Side-chain swaps in a nanobody designed against the toxin RelE

The surface that the nanobody covered lay near the N-terminus of its target, the addiction module toxin RelE from Campylobacterales. It comprised a short strand and the helical stretches that follow, with aromatic and aliphatic side chains set among charged and polar ones. All structures and binding outcomes described here came from computer models, and none was measured.

Target sequence: MYKLDFFEEVESDLLALPQDVFEEANNYFKKYMEDPLKYSQKLFNKDDLNLEGYRKTYIANATYRIVIKVEDNITKIVEVVAVGKREDKEIYKEAYKRISINKSK

Starting nanobody: QVQLQESGGGLVQPGGSLTLSCAASGYTSEIILEGWFRQAPGKENEGVAAIGTRKDSPTYADSVKGRFTISRDNAKDTVYLRMNSLKPEDTAIYYCASLGLSDNEDSFDLYWGQGTQVTVSS

Predicted complex (target, then binder):
């Protein structure tokens, strides 16, 4: 079973979700604890946003995304990076920003 | 088994104040989000304010910044929403919500209270 970990910015992401989207996101959080690879798809280096090594889940009829990182080496961890609207690739831009800031620390 | 109980709603005039309370039980380990959402008639549920252990300061929706204050009494496991300068558009059912691990760490889930009505009317 995987442990969940959340970027601190995800609190604000969840507060901004419609209730039904928040509930759907929570259902996926629980699924990630069982099998995160089954419930997510790979992301790639594309359009100057290098998200290789990260994964996404479609929610709310593909209008929202969850972005995660799966660590399956010594400890099994799913790190939730961002949750938000897909429109104009905003969620991927935001996830990339968060990841970049986190690495510089 | 987290259980959330809201209280403190009611009818107030524009410009008035209310304080909502959300008492929690069965919740002791890690909180990702604990806060308030609201649903106005004919509208989607929207987030209002959140306080959790991962940030040093609360998060507010833009529509309530400067008017609402969220706080937590850890000894009572109770979250408060102090609402000042209330407007008719604040009329809604207010729900408290909690996302995180239960006190024995055997479940992760999102919990909602049953809601408390706030009506702002002249």
């Amino acid at each position: 079973m995987y442990k969940l970990d959340f970027f601190e910015e995800v609190e604000s992401d969840l507060l901004a979700l419609p209730q039904d989207v928040f509930e759907e996101a929570n259902n996926y959080f629980k699924k990630y604890m069982e099998d995160p690879l089954k419930y997510s798809q790979k992301l790639f280096n594309k359009d100057d946003l290098n998200l290789e090594g990260y994964r996404k889940t479609y929610i709310a009829n593909a209008t929202y995304r969850i972005v995660i990182k799966v660590e399956d080496n010594i400890t099994k961890i799913v790190e939730v990076v961002a949750v938000g609207k897909r429109e104009d690739k905003e969620i991927y831009k935001e996830a990339y920003k968060r990841i970049s800031i986190n690495k510089s620390k | 088994q987290v259980q959330l109980q809201e209280s403190g709603g009611g009818l107030v005039q524009p410009g008035g104040s209310l304080t909502l309370s959300c008492a929690a039980s069965g919740y002791t380990s890690e909180i990702i989000l604990e806060g308030w959402f609201r649903q106005a008639p004919g509208k989607e549920n929207e987030g209002v304010a959140a306080i959790g252990t991962r940030k040093d300061s609360p998060t507010y929706a833009d529509s309530v910044k400067g008017r609402f204050t969220i706080s937590r009494d850890n000894a009572k496991d109770t979250v408060y929403l102090r609402m000042n300068s209330l407007k008719p558009e604040d009329t809604a059912i207010y729900y408290c919500a909690s996302l995180g691990l239960s006190d024995n760490e055997d479940s992760f889930d999102l919990y909602w209270g049953q809601g408390t009505q706030v009506t702002v009317s002249s």

Residues are numbered sequentially along each chain, without an antibody numbering scheme. Every swap was in the nanobody, whose three binding loops are CDR1, CDR2 and CDR3. Each variant was built on the working design, meaning the best one up to that point, and compared with it.

Variant 1. I32F in CDR1 was paired with F108R in CDR3. I32 had rested against the target's F6, while F108 had sat among the target's L4, F6, F29 and M33. The variant scored far below the starting design and was dropped. It had no reliable modelled position on the target. A charge in that hydrophobic cluster, or crowding by the new ring, could have been responsible.

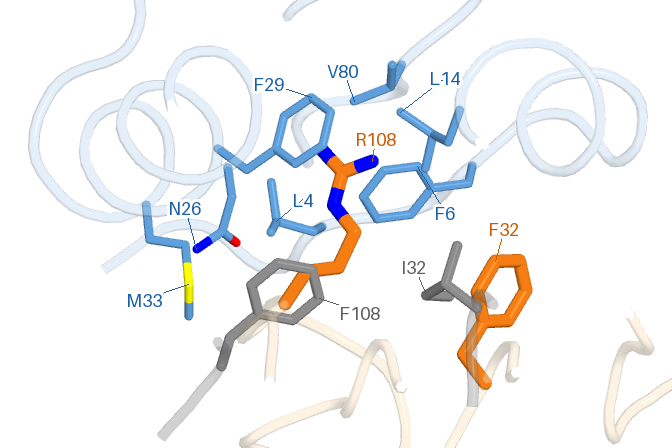
F108R and I32F laid onto the earlier design's pose, with old side chains gray, new ones orange and target residues, including L4, F6, F29 and M33, blue. Here and below, any dashes link polar atoms that lie close in one sampled model; a bond that most other predictions lack is treated as absent in the text.

Variant 2. F108S, on its own, replaced the ring that had touched target residues L4, F6, F29 and M33 with a small hydroxyl side chain. This was predicted to diminish binding greatly, and the starting design stayed. No trustworthy complex emerged, suggesting that in this version of the nanobody nothing made up for the lost hydrophobic contact.

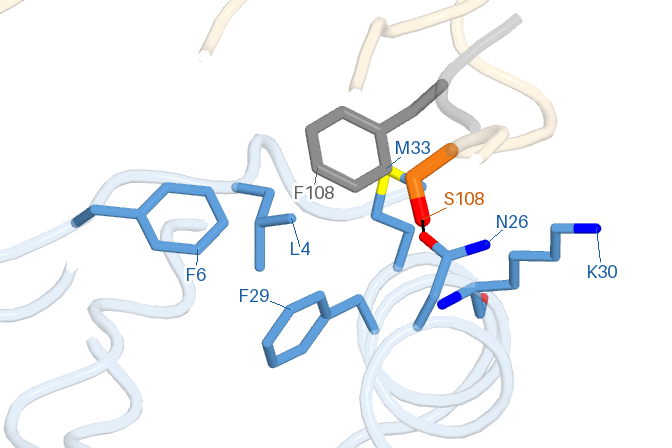
F108S with the target's L4, F6, N26, F29, K30 and M33.

Variant 3. K55G removed a CDR2 lysine that had hydrogen-bonded to the target's S12. The result fell far below the starting design and was set aside. The model could not place it with confidence. Glycine both deletes a side chain and loosens the backbone, and the lysine's charge may also have suited the nearby target glutamates E8 and E11.

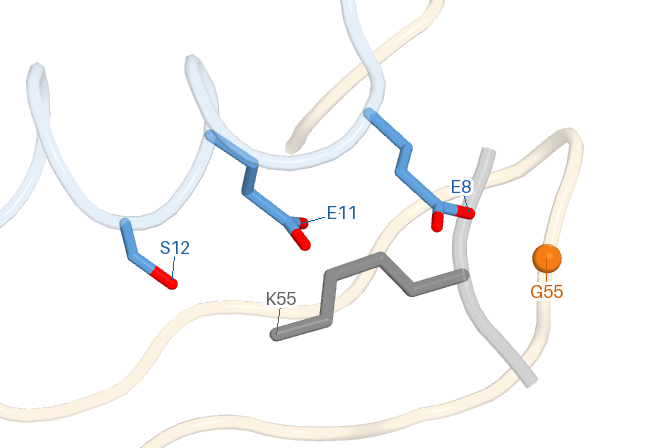
K55G laid onto the earlier design's pose, beside target residues E8, E11 and S12.

Variant 4. L101V and D106G altered two CDR3 residues, neither of which had been in lasting contact with the target. Together they were predicted to boost binding, and this became the working design. The new residues made no consistent contact either, so the interface did not explain the gain. An effect on the loop's shape was one possibility.

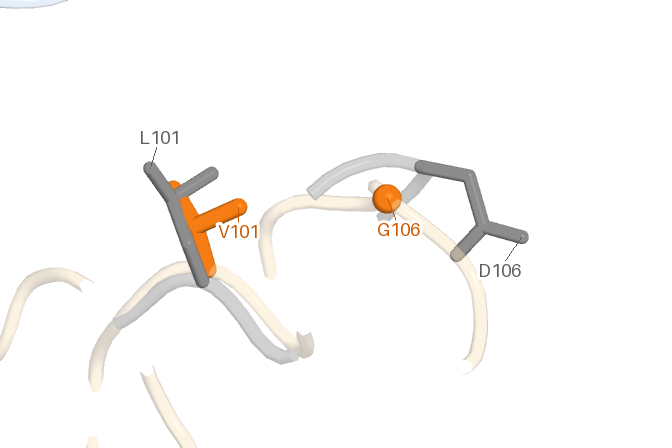
L101V and D106G, with no target residue near enough to draw.

Variant 5. G52S and T53G in CDR2 came with S107T in CDR3. Only G52 had engaged the target, through a backbone hydrogen bond to E11. The combination scored below the working design and was not kept. S52 hydrogen-bonded to the target's E11 and K55 gained a salt bridge to its E8, but L33 lost the target's L14, and A50 and K55 stopped resting on E11. CDR2 may have shifted, though no single swap could be blamed.

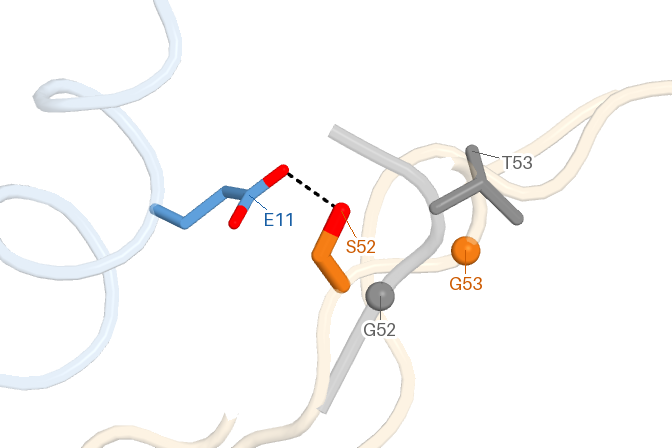
G52S and T53G near the target's E11.

Variant 6. S102D, at a CDR3 position with no regular target contact, accompanied F108S, which again removed the ring from the target's L4, F6, F29 and M33. The pair was predicted to diminish binding, so the working design stood. S108 hydrogen-bonded to the target's N26 and touched F29 and K30, while V101 and D103 reached the target's L4 and K3, respectively. In CDR2, however, G52 and K55 lost their hydrogen bonds to the target's E11 and S12, which perhaps outweighed those gains.

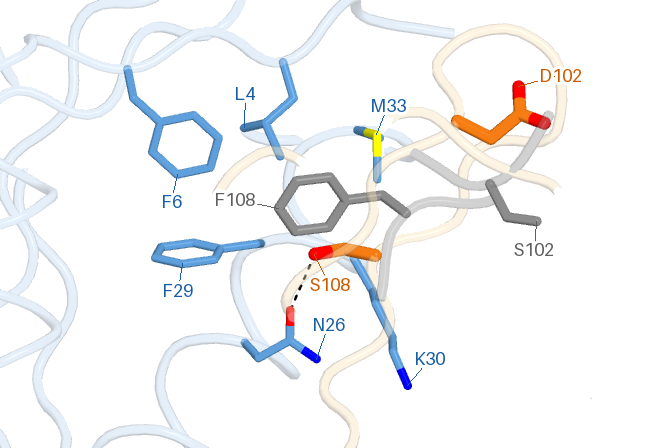
F108S and S102D with target residues L4, F6, N26, F29, K30 and M33.

Variant 7. E30R in CDR1 joined G52S and F108S. E30 had made no lasting contact, G52 had bonded through its backbone to the target's E11, and F108 had occupied the target's hydrophobic cluster. This variant scored above the working design, and all three swaps were carried forward. R30 hydrogen-bonded to the target's L4 backbone, S52 to its E11, and S108 to its N26 while touching F29. V101 now lay against the target's L4 and M33, plausibly covering some of the surface the ring had left. G52S and F108S had both appeared in lower-scoring variants, so their value seemed to depend on the accompanying swaps.

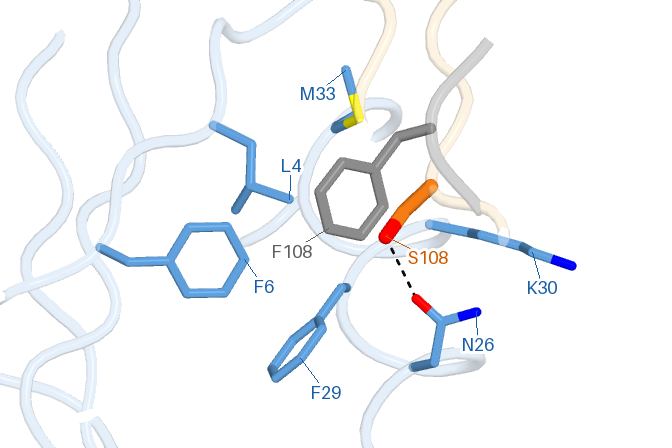
F108S among the target's L4, F6, N26, F29, K30 and M33.

Variant 8. S107T added a methyl group to a CDR3 residue that had only grazed the target's M33. Predicted binding was essentially unchanged, and the swap was not adopted. Threonine grazed M33 too, and T59 regained a hydrogen bond to the target's S12. Position 107 was probably too peripheral for a methyl to matter.

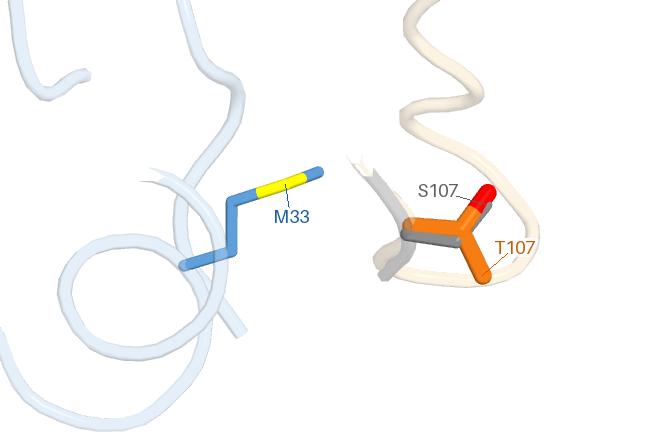
S107T beside the target's M33.

Variant 9. I32V and L33M in CDR1 were combined with S107T. On the target, I32 had touched F6, L33 had touched E11 and L14, and S107 had skimmed M33. The variant scored about level with the working design, which was retained. V32 and T107 kept the old contacts, and the new methionine lay against the target's L14 and L15. Exchanging similar hydrophobic side chains apparently preserved the fit, and added hydrogen bonds from S52 and T59 brought no clear benefit.

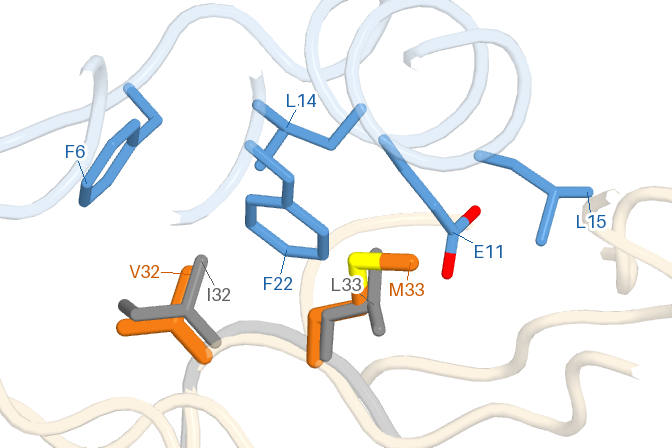
L33M and I32V with target residues F6, E11, L14, L15 and F22.

Variant 10. K55N shortened and neutralized the lysine that by now lay along the target's E8 and E11. The swap was predicted to diminish binding and was discarded. N55 hydrogen-bonded to E8 but no longer lay along E11, and framework residue W112 lost contact with the target's F22. As with glycine earlier, the likely cost was losing a long, positive side chain beside two acidic ones.

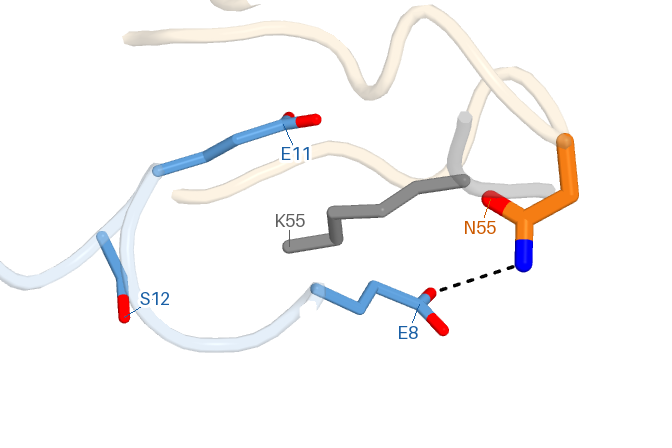
K55N near the target's E8, E11 and S12.

Variant 11. I32V and K55N together changed the residue touching the target's F6 and the one lying along its E8 and E11. They scored below the working design, and neither was kept. V32 still met F6 and N55 again bonded to E8, but S52 lost its hydrogen bond to the target's E11 and S108 parted from its F29. Since K55N alone had also scored lower, it was the likelier cause.

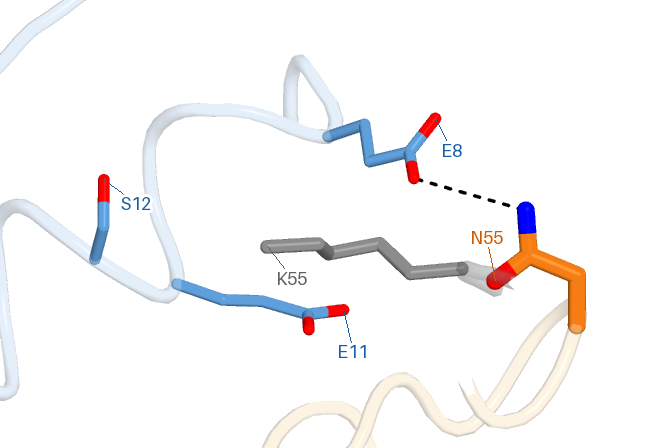
K55N, in the variant with I32V, beside target residues E8, E11 and S12.

Variant 12. D103E, S107E and L110G all lay in CDR3. D103 had touched the target's K3 and hydrogen-bonded to its L4 backbone, S107 had brushed M33, and L110 had rested on the target's F22, E23 and N26. The set was predicted to diminish binding sharply and was rejected. No dependable pose was found. Stripping the leucine from the helix face was a plausible cause, but the two glutamates could have contributed.

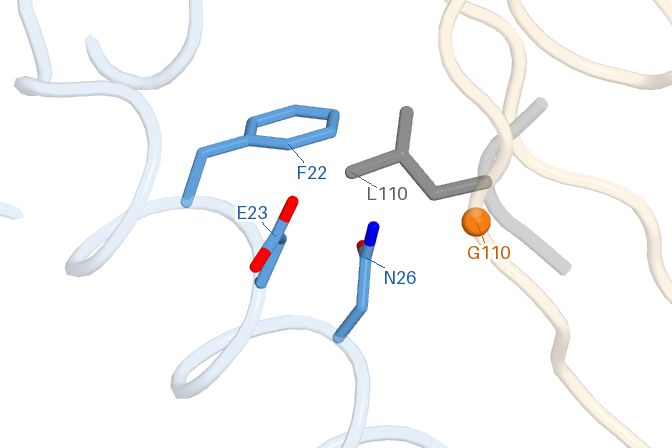
L110G with the target's F22, E23 and N26.

Variant 13. N104A trimmed a CDR3 residue that had no persistent contact with the target. The score hardly moved, leaving the working design in place. Alanine also stayed clear of the target, although R54 picked up contact with the target's F6. The amide at 104 seemed dispensable.

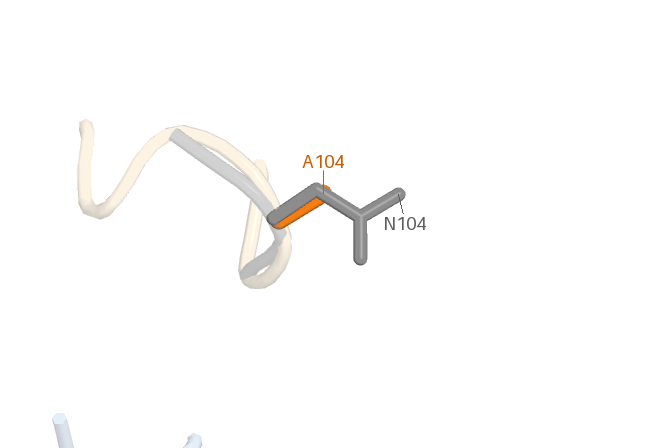
N104A, with no target residue within drawing range.

Variant 14. D109N removed the charge from a CDR3 residue then at the fringe of the target's N26 and K30. It made no real difference to predicted binding and was not retained. Asparagine kept the same faint contacts. D109 had formed a salt bridge with K30 in the starting design, but its charge apparently mattered little by this stage.

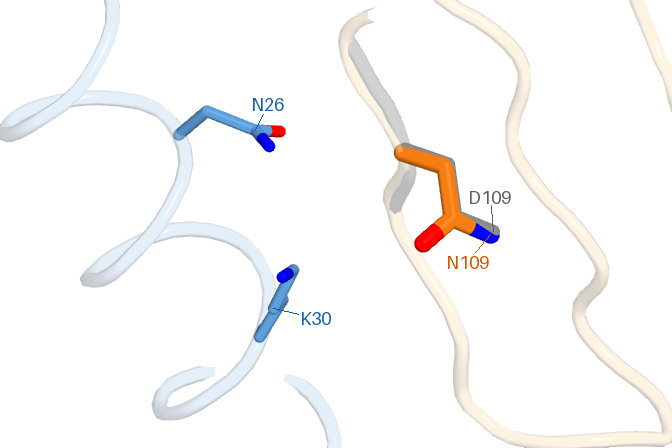
D109N near target residues N26 and K30.

Variant 15. R54F put an aromatic ring in place of a CDR2 arginine that had hydrogen-bonded to the backbone of the target's F6. It was predicted to boost binding and became the working design. F54 nestled against the target's F6, E8, V10 and E11. Next to it, S52 added a backbone hydrogen bond to E11, and K55 formed a salt bridge with that same glutamate. R30 lost its bond to the target's L4, and framework residue N45 let go of its Q19. The ring probably buried more nonpolar surface and steadied CDR2 around E11, enough to repay those losses.

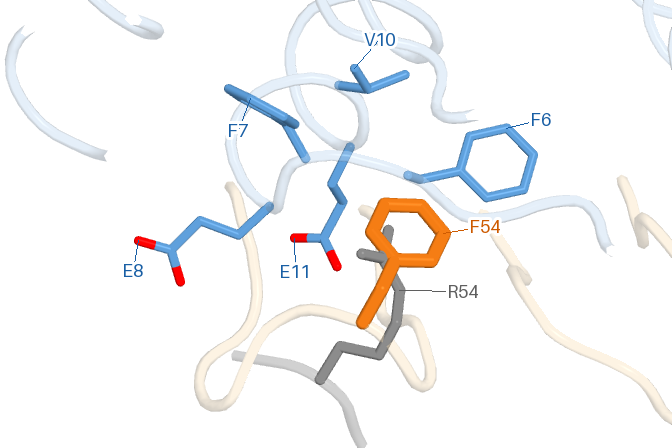
R54F with the target's F6, F7, E8, V10 and E11.

Variant 16. S107T and D109N were tried together, at positions that had only skimmed the target's M33 and N26, respectively. The pair scored on a par with the working design and was passed over. Both contacts remained marginal, consistent with what each swap had done alone.

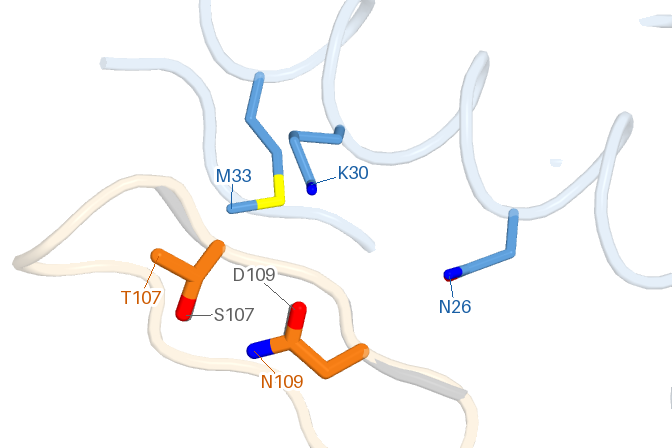
S107T and D109N near target residues N26, K30 and M33.

Variant 17. F54K and D56G in CDR2 came with S102D in CDR3. F54 had lain against the target's F6, E8, V10 and E11, D56 had made no regular contact, and S102 had brushed the target's M33. The variant scored below the working design, so F54 stayed. K54 behaved like the original arginine, forming a salt bridge to the target's D5 and a hydrogen bond to its F6 backbone. R30 and N45 recovered their contacts, but K55 lost its salt bridge and T59 its backbone bond, both to the target's E11. This near reversal of variant 15 suggested that losing the ring was the main cost, though the other swaps were not tested alone.

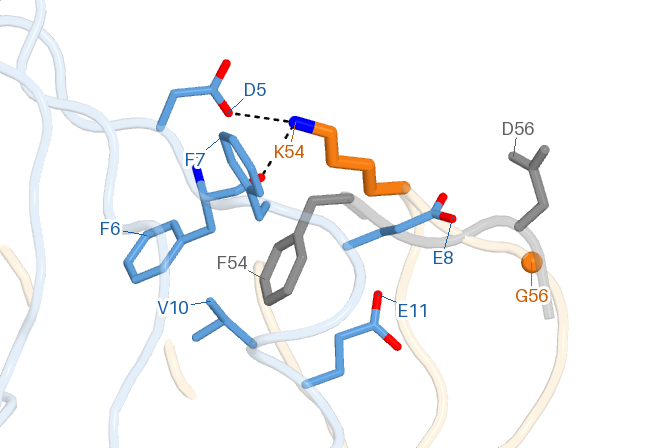
F54K and D56G with the target's D5, F6, E8, V10 and E11.

Variant 18. D109Q and L110I changed neighbors in CDR3. D109 had lightly touched the target's N26, and L110 had rested on its F22, E23 and N26. Predicted binding stayed about the same, as did the working design. Both new residues reproduced the old contacts, so isoleucine apparently supplied the hydrophobic bulk that glycine had lacked.

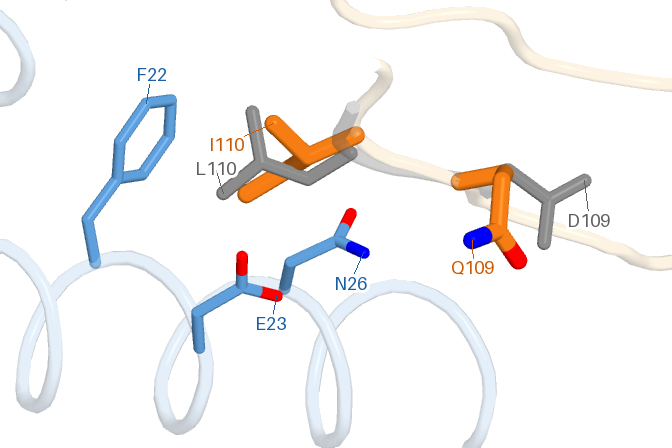
L110I and D109Q beside target residues F22, E23 and N26.

Variant 19. F54V and T59R were both in CDR2. F54 had covered the target's F6, E8, V10 and E11, while T59 had hydrogen-bonded to E11 and touched E11, S12 and L15. The pair was predicted to diminish binding greatly and was not kept. V54 made no lasting contact. R59 formed a salt bridge with the target's E11 and hydrogen bonds to its S12 and E8 backbone, but no longer touched L15, and A50 and S52 lost contacts with E11. Valine was probably too short to replace the ring, and arginine may have been too bulky for this close fit.

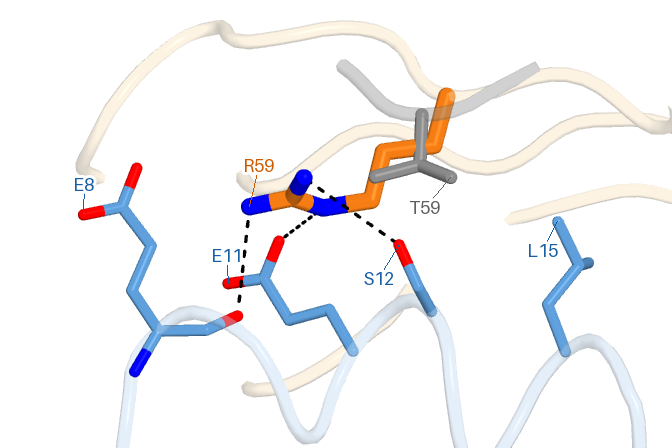
T59R with the target's E8, E11, S12 and L15.

The best design overall was variant 15, which carried E30R, G52S, R54F, L101V, D106G and F108S. It scored far above the starting design, and its interface was predicted with confidence.

Final nanobody: QVQLQESGGGLVQPGGSLTLSCAASGYTSRIILEGWFRQAPGKENEGVAAISTFKDSPTYADSVKGRFTISRDNAKDTVYLRMNSLKPEDTAIYYCASLGVSDNEGSSDLYWGQGTQVTVSS

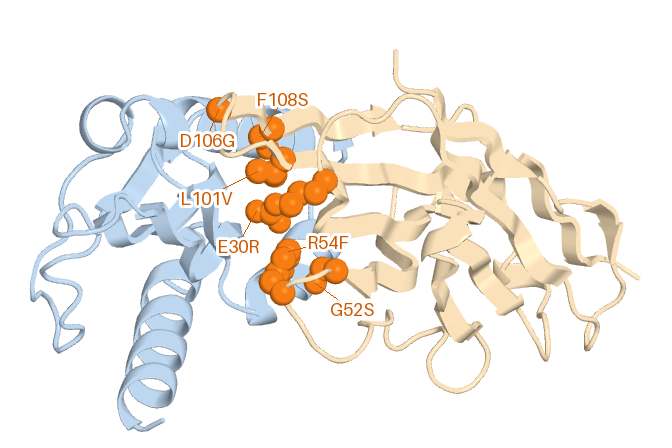
The whole final complex, with the target pale blue, the nanobody pale orange and side chains that differ from the start as orange spheres.

The predictions favored a binder whose CDR2 closely surrounded the target's E11. That meant an aromatic ring at 54 against the target's F6 and V10, a long positive side chain at 55 beside its E8 and E11, and small hydrogen-bonding residues at 52 and 59. The evidence was most direct for 54 and 55, where single swaps were tested.

Elsewhere, the favored designs held aliphatic side chains at 32, against the target's F6, and at 110, against its F22. Framework residues F37 and W112, never varied, covered the target's L15, Q19 and F22 between them. Serine at 108, bonded to the target's N26, was favored only alongside R30 and S52 and with V101 near the target's M33. Positions 104, 107 and 109 tolerated modest changes without gain.

The predictions argued against shortening and neutralizing K55, or removing the ring at 108 with no supporting changes. They also disfavored combinations that put lysine or valine at 54, arginine at 59 or 108, or glycine at 110. A new salt bridge or hydrogen bond was not enough when the close fit around the target's E11 loosened.